Biochemist: The target is a DUF2171 domain-containing protein from Parahaliea: MSKLEVSLDHARLVIGLQGQQLGLARTAELDPDTGVVVQLNLETRWQRIAIPWRRVTFLPERDVFQLTRSGGNGRPYSP

The starting binder is a nanobody, numbered sequentially rather than by an antibody scheme: EVQLVESGGGLVQPGGSLRLSCAASGSISGIILMAWYRQAPGKGRELVAGITRDGTLLYADSVKGRFTISRDNAKNTLYLQMNSLRPEDTAVYYCAFNLELRRTGEVYRYWGQGTLVTVSS

Here is the predicted structure of the unmutated complex.
Amino acid sequence: MSKLEVSLDHARLVIGLQGQQLGLARTAELDPDTGVVVQLNLETRWQRIAIPWRRVTFLPERDVFQLTRSGGNGRPYSP
Amino acid sequence: EVQLVESGGGLVQPGGSLRLSCAASGSISGIILMAWYRQAPGKGRELVAGITRDGTLLYADSVKGRFTISRDNAKNTLYLQMNSLRPEDTAVYYCAFNLELRRTGEVYRYWGQGTLVTVSS
């Protein structure tokens, strides 16, 4: 199966490495064959951007996602 | 922590029916997907059916029209109704619950122990 879009329980802010506000995340994609979340969907004013799940972390004290420092040359994922 | 317990497996003749249940205990807030997977001997684990947080249903092509997934949120229980069973449906069936976030900021997936379904031929 291809990736499956799922809703988060509420929209969360996505911030960059320096804390800059990048947009909101309302949905993510998971691989239904494995059940693994593979990307977060960032909504900006102009477009929706797929962010690989390995490139984000969750900051529970602020209830936000933050892009990680390393982009990594890890395993490829399905667009 | 979440514990998942499957039940309802057994031996059935081709064309028969079974209903699988998956009872969840513990804190289950933040579920984004509840699903059934199966693994036949010598094969990889494959998705059978799932329900997203939004209520979107998905089925493997091989089970469409024969299997129905459902949930009872009050009992935290996931069901799989399997009709018109075939020998190729023989597998260990597992339920899985994906939680969006934990307090540590990671998405976690919980698996049950599995329940065997054998369709005799």

What is the site like?

Structural biologist: The target's strands contribute L4, E5, V6, S7, R12, L30, F58, D63 and F65, and its loops add L8, D9, D31 through G35, V37, W53 and P60. The structures and binding effects, however believable, are all computed rather than measured.

Biochemist: The first round changes the binder's CDR3: N to D at position 98 and Y to I at position 108. Is this variant worth pursuing for binding?

Structural biologist: The starting design has no reliable pose, so the old contacts are unknown. Yes, the variant is predicted to bind better and becomes the parent, the design we build on. D98 grazes target L30 and G35, while I108 makes no lasting contact. That explains little, and neither substitution can be credited alone.

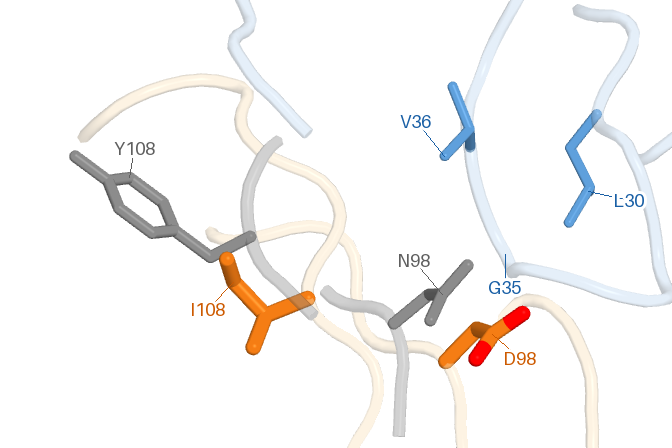
N to D at position 98 and Y to I at position 108, with old side chains gray, new ones orange, and target L30, G35 and V36 blue. The close-ups each come from a single predicted structure, whose polar contacts are dashed; the discussion ignores those that don't recur across predictions.

Biochemist: Gain, loss or no change from L to F at position 58 and R to T at position 102? The CDR2 leucine rests against target L4, and the CDR3 arginine brushes target D9, H10 and F58.

Structural biologist: A predicted loss, so the parent stays. The variant cannot be placed reliably. The ring may be too bulky, but either substitution could be responsible.

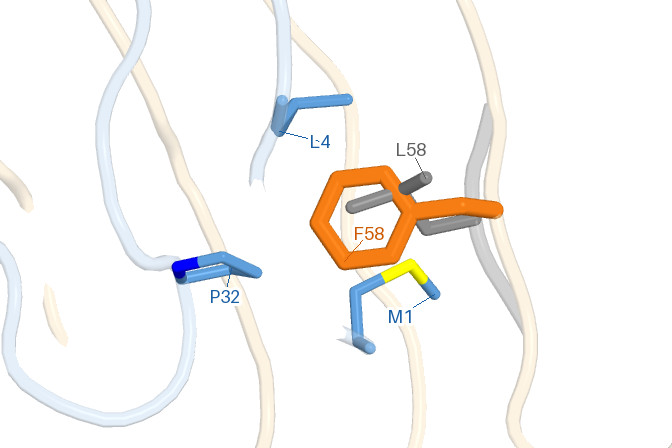
L to F at position 58, with target M1, L4 and P32.

Biochemist: In CDR3, R109 hydrogen-bonds to the target backbone at P32 and D33. What would you expect from R to K at position 109?

Structural biologist: Expect much weaker binding, likely. No convincing pose remains. Lysine keeps the positive charge, so arginine's broad guanidinium group, with its several hydrogen-bond donors, probably matters more than charge alone.

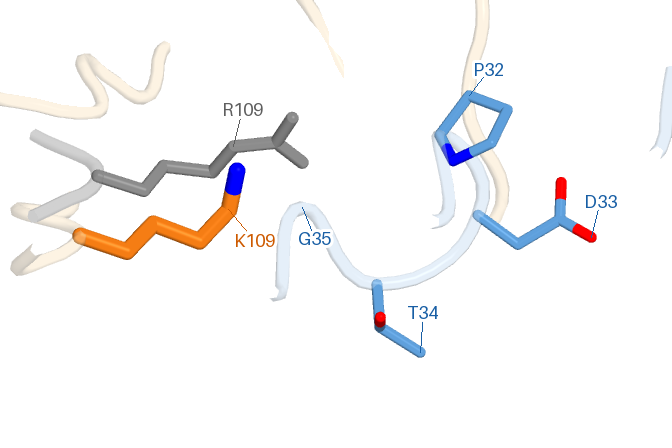
R to K at position 109, with target P32 through G35.

Biochemist: Does replacing that same backbone-binding arginine differently, R to N at position 109, improve binding, or is it a liability?

Structural biologist: It's a large predicted liability, and R109 stays. Again the binder has no dependable placement. Asparagine can donate hydrogen bonds, but is presumably too short to reach the loop.

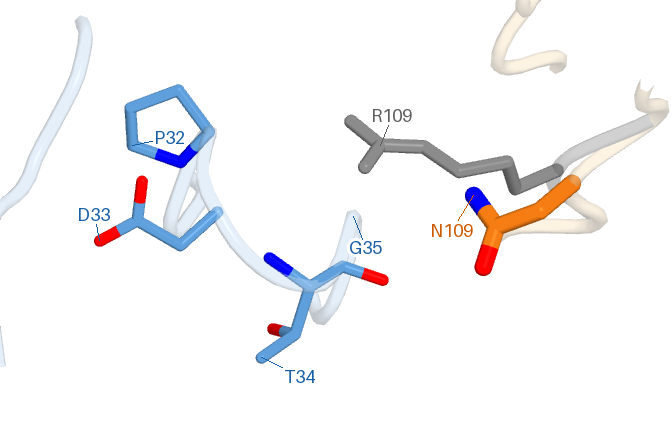
R to N at position 109, overlaid on the parent's pose, with target P32 through G35.

Biochemist: Next come T to F at position 52, which sits in CDR2 against target L4, and R to N at position 102, which skims target D9, H10 and F58. Worth pursuing?

Structural biologist: No, it is predicted to bind worse. There is no trustworthy pose to inspect. Phenylalanine might crowd a space that suits threonine, though the two substitutions aren't separated.

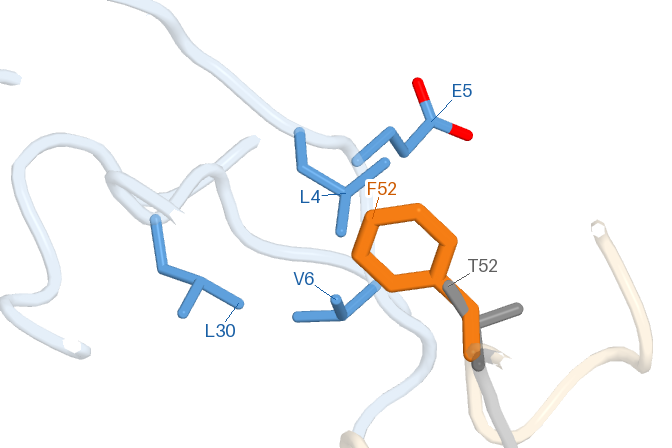
T to F at position 52, overlaid on the parent's pose, with target L4, E5, V6 and L30.

Biochemist: In CDR1, I32 lies against target V6. Gain, loss or no change from I to L at position 32?

Structural biologist: A large predicted gain, giving a new parent. Leucine touches both V6 and L8 of the target. Elsewhere, binder D98 settles against target L30, while binder E100 loses its hydrogen bond to the target's D9 backbone. Moving the side chain's branch one carbon outward probably fits this hydrophobic patch better without adding volume.

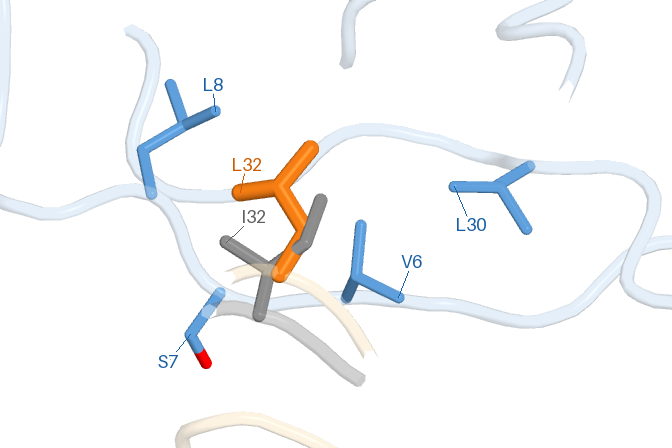
I to L at position 32, with target V6, S7, L8 and L30.

Biochemist: What would you expect from L to T at position 57 and E to F at position 100? The CDR2 leucine has no persistent contact, and the CDR3 glutamate forms a salt bridge with target R12.

Structural biologist: Expect much stronger binding, probably, and both carry forward. T57 still makes no regular contact, but F100 nestles against target R12, F58 and F65. Binder L47 and L58 now meet target P32, and binder R102 meets target F58, although binder R53 loses its salt bridge to target D9. Burying a ring among aromatics plausibly outweighs the lost charge pairs, but T57 may contribute too.

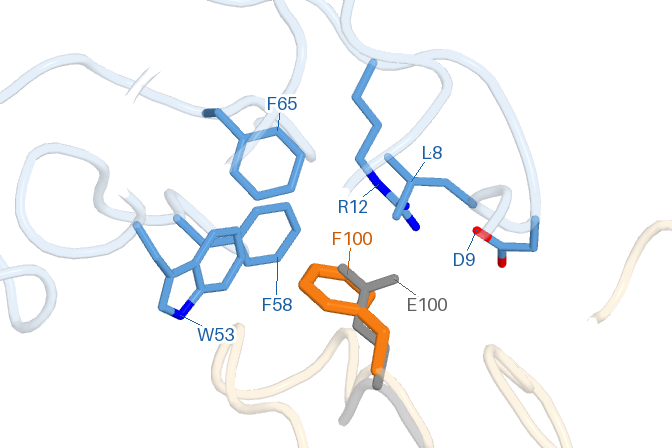
E to F at position 100, with target R12, W53, F58 and F65.

Biochemist: Binder R102 now lies against target F58 and D63, salt-bridging the latter, close to the like-charged target R12. Binder R109 still holds the loop backbone. Does R to D at position 102 with R to G at position 109 improve binding, or is it a liability?

Structural biologist: It's a large liability in the predictions, so neither is kept. The binder sits differently, with D102 making no stable contact and G109 grazing target P76. Losing the backbone hydrogen bonds may release an anchor, though this round alone cannot apportion blame.

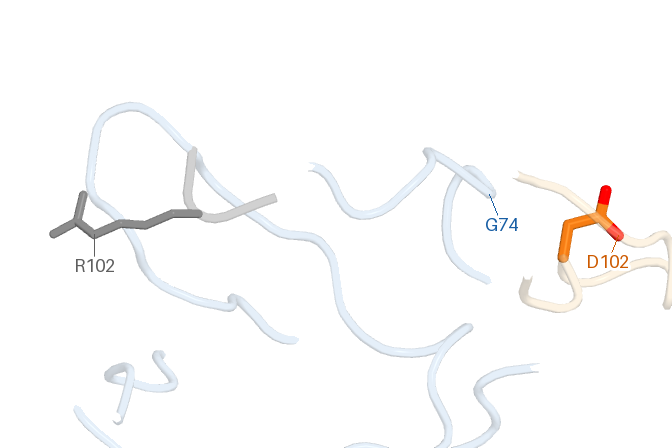
R to D at position 102, with the parent overlaid on the variant's pose, and target G74.

Biochemist: What about R to T at position 109 alone, replacing the partner of target P32 and D33? Is that worth pursuing?

Structural biologist: No, modelled binding is worse. Threonine only brushes target T34 and G35. Binder L33 gains contact with target L30, and binder D98 with target G35, but these apparently cannot replace arginine's hydrogen bonds.

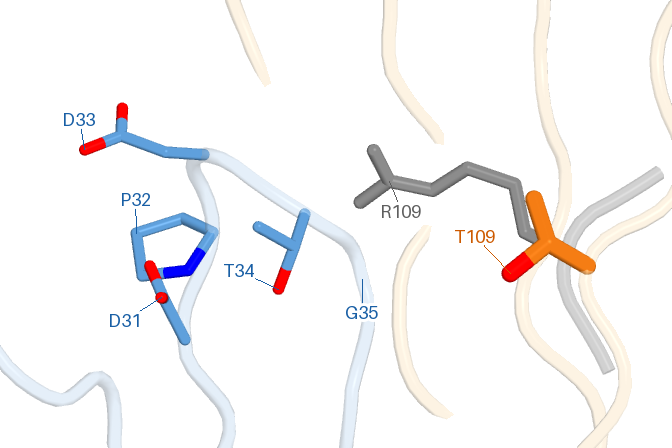
R to T at position 109, with target D31 through G35.

Biochemist: Binder L32 touches target V6, L8 and L30, while R53 in CDR2 rests on target S7 and D9. Gain, loss or no change from L to D at position 32 and R to N at position 53?

Structural biologist: A large predicted loss, leaving the parent in place. No clear pose emerges. Burying a carboxylate in a hydrophobic patch should be costly, although shortening residue 53 could also hurt.

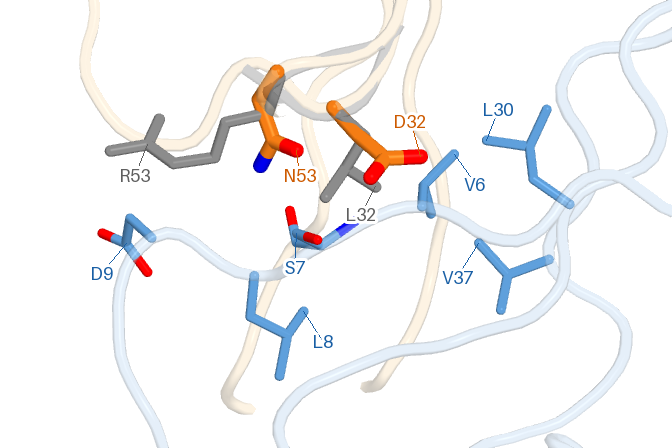
L to D at position 32 and R to N at position 53, overlaid on the parent's pose, with target V6 through D9 and L30.

Biochemist: In CDR3, G105 skims target W53 and F58, and V107 leans on target V37. What would you expect from G to D at position 105 and V to Y at position 107?

Structural biologist: Expect much weaker binding, likely, so both are dropped. The pose shifts and D105 finds no steady partner. Y107 contacts target V37, R75 and P76, with a backbone-to-backbone hydrogen bond to target Y77. Binder Y37 and D54 gain hydrogen bonds to the target's T34 backbone and S7, respectively. However, binder L32 loses target L30, and binder L33 trades target L4 and P32 for L30. The added contacts seemingly fail to repay the disturbed hydrophobic packing.

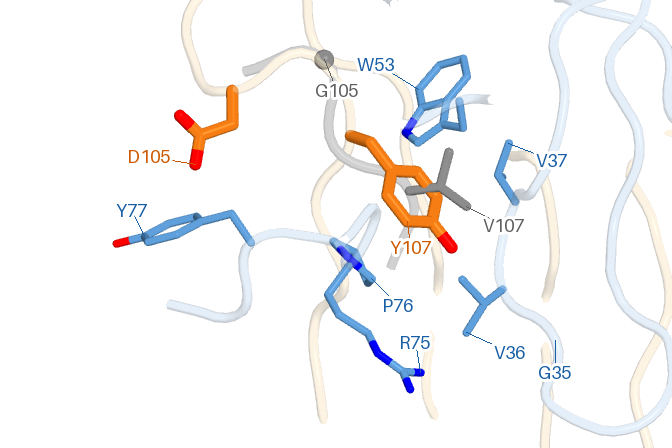
G to D at position 105 and V to Y at position 107, with target V37, W53 and R75 through Y77.

Biochemist: In CDR1, I31 only just reaches target S7. Does I to V at position 31 improve binding, or is it a liability?

Structural biologist: Neither; it's predicted to be about neutral, and the parent stays. Valine makes the same glancing contact, suggesting the missing carbon contributes little.

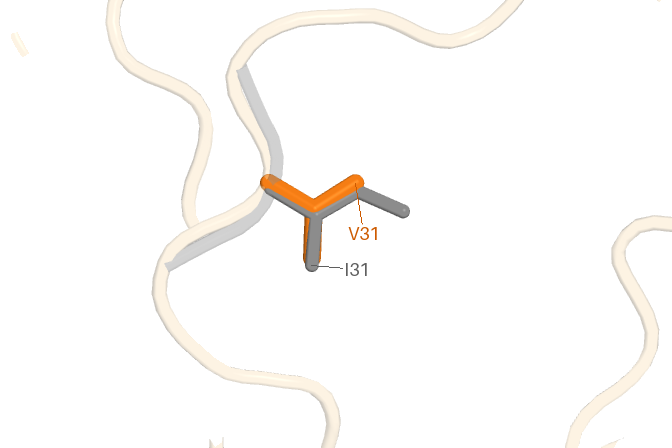
I to V at position 31, with no target residue near enough to draw.

Biochemist: In CDR2, D54 also grazes target S7. Is D to E at position 54 worth pursuing?

Structural biologist: Not for binding; the prediction is essentially unchanged. Glutamate lies against target S7 and hydrogen-bonds to it, but that may only offset the cost of shedding water and ordering a longer side chain.

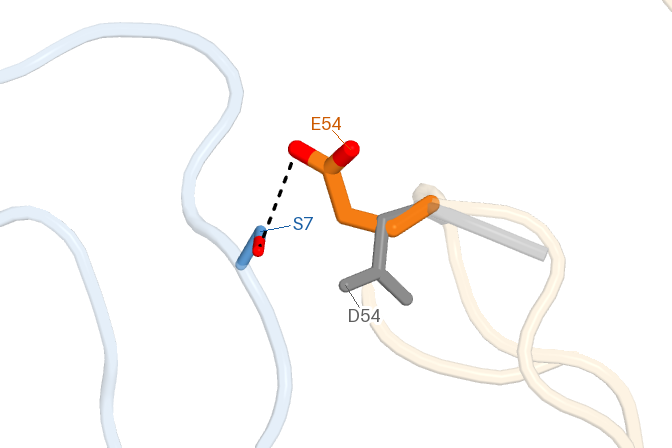
D to E at position 54, with target S7.

Biochemist: Gain, loss or no change from L to F at position 32 and F to Y at position 100? The first sits on target V6, L8 and L30, the second on target R12, F58 and F65.

Structural biologist: A large computed loss, with no reliable pose, so neither is retained. A ring at 32 may overfill its patch, or the hydroxyl at 100 may be buried without a partner. I can't separate them.

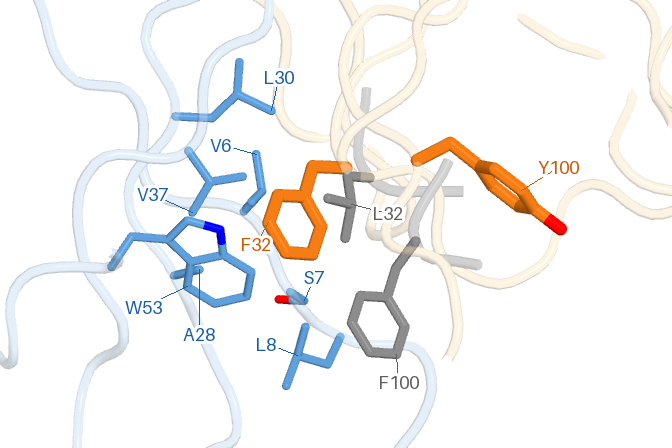
L to F at position 32 and F to Y at position 100, overlaid on the parent's pose, with target V6, L8, L30 and W53.

Biochemist: What would you expect from R to D at position 102 alone, given arginine's contact with target F58 and salt bridge to target D63?

Structural biologist: Expect roughly unchanged binding, so the parent stands. Aspartate lightly touches target R12, F58 and P60. With target R12 and D63 both nearby, either charge may meet offsetting attraction and repulsion. This points to glycine at 109 as the likelier culprit in the earlier pairing.

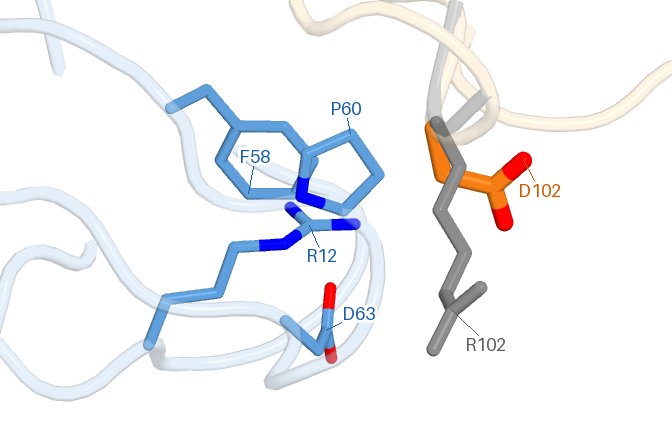
R to D at position 102, with target R12, F58, P60 and D63.

Biochemist: Take R to K at position 102, replacing that same salt-bridging arginine, and R to Y at position 103, which brushes target P60 from CDR3. Improvement or liability?

Structural biologist: Neither; predicted binding is about the same, and the pair isn't adopted. K102 skims target R12, F58 and P60, and Y103 skims P60. Again the salt bridge appears dispensable.

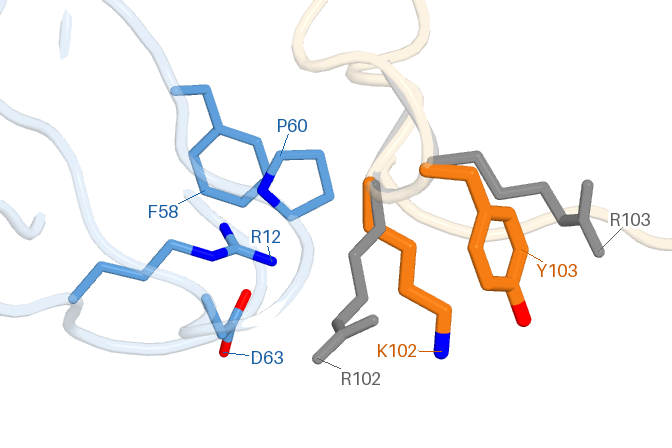
R to K at position 102 and R to Y at position 103, with target R12, F58, P60 and D63.

Biochemist: Which design comes out best overall?

Structural biologist: The parent from round seven, carrying L32, T57, D98, F100 and I108. It has a confidently modelled interface and is predicted to bind far better than the start: EVQLVESGGGLVQPGGSLRLSCAASGSISGILLMAWYRQAPGKGRELVAGITRDGTTLYADSVKGRFTISRDNAKNTLYLQMNSLRPEDTAVYYCAFDLFLRRTGEVIRYWGQGTLVTVSS

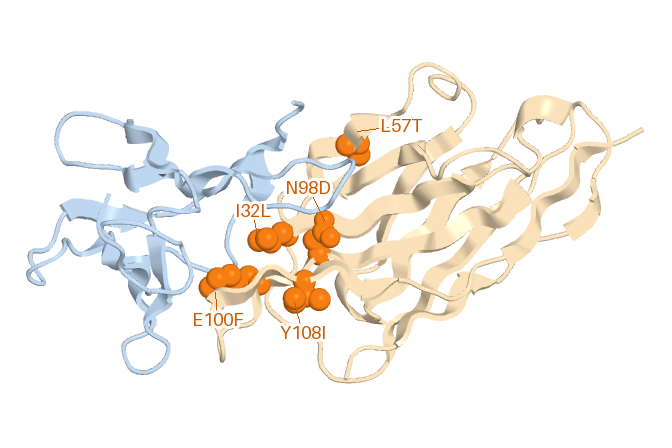
The final complex, with the target pale blue, the binder pale orange and the side chains that differ from the start as orange spheres.

Biochemist: So what does this target want from a binder?

Structural biologist: The predictions favor leucine at 32 against target V6, L8 and L30, and arginine at 109 to hydrogen-bond the target backbone at P32 and D33. They also appear to favor phenylalanine at 100 against target R12, F58 and F65, though it is never isolated. Around these, binder L33, Y37, L47 and L58 gather at target P32, while binder T52, D98 and V107 meet target L4, L30 and V37, respectively.

Binder positions 31, 54, 102 and 103 tolerate some variation without predicted benefit. The predictions argue against replacing R109 and, less firmly because those substitutions come in pairs, against aspartate at 32 or 105, tyrosine at 100, and aromatic rings at 32, 52, 58 or 107.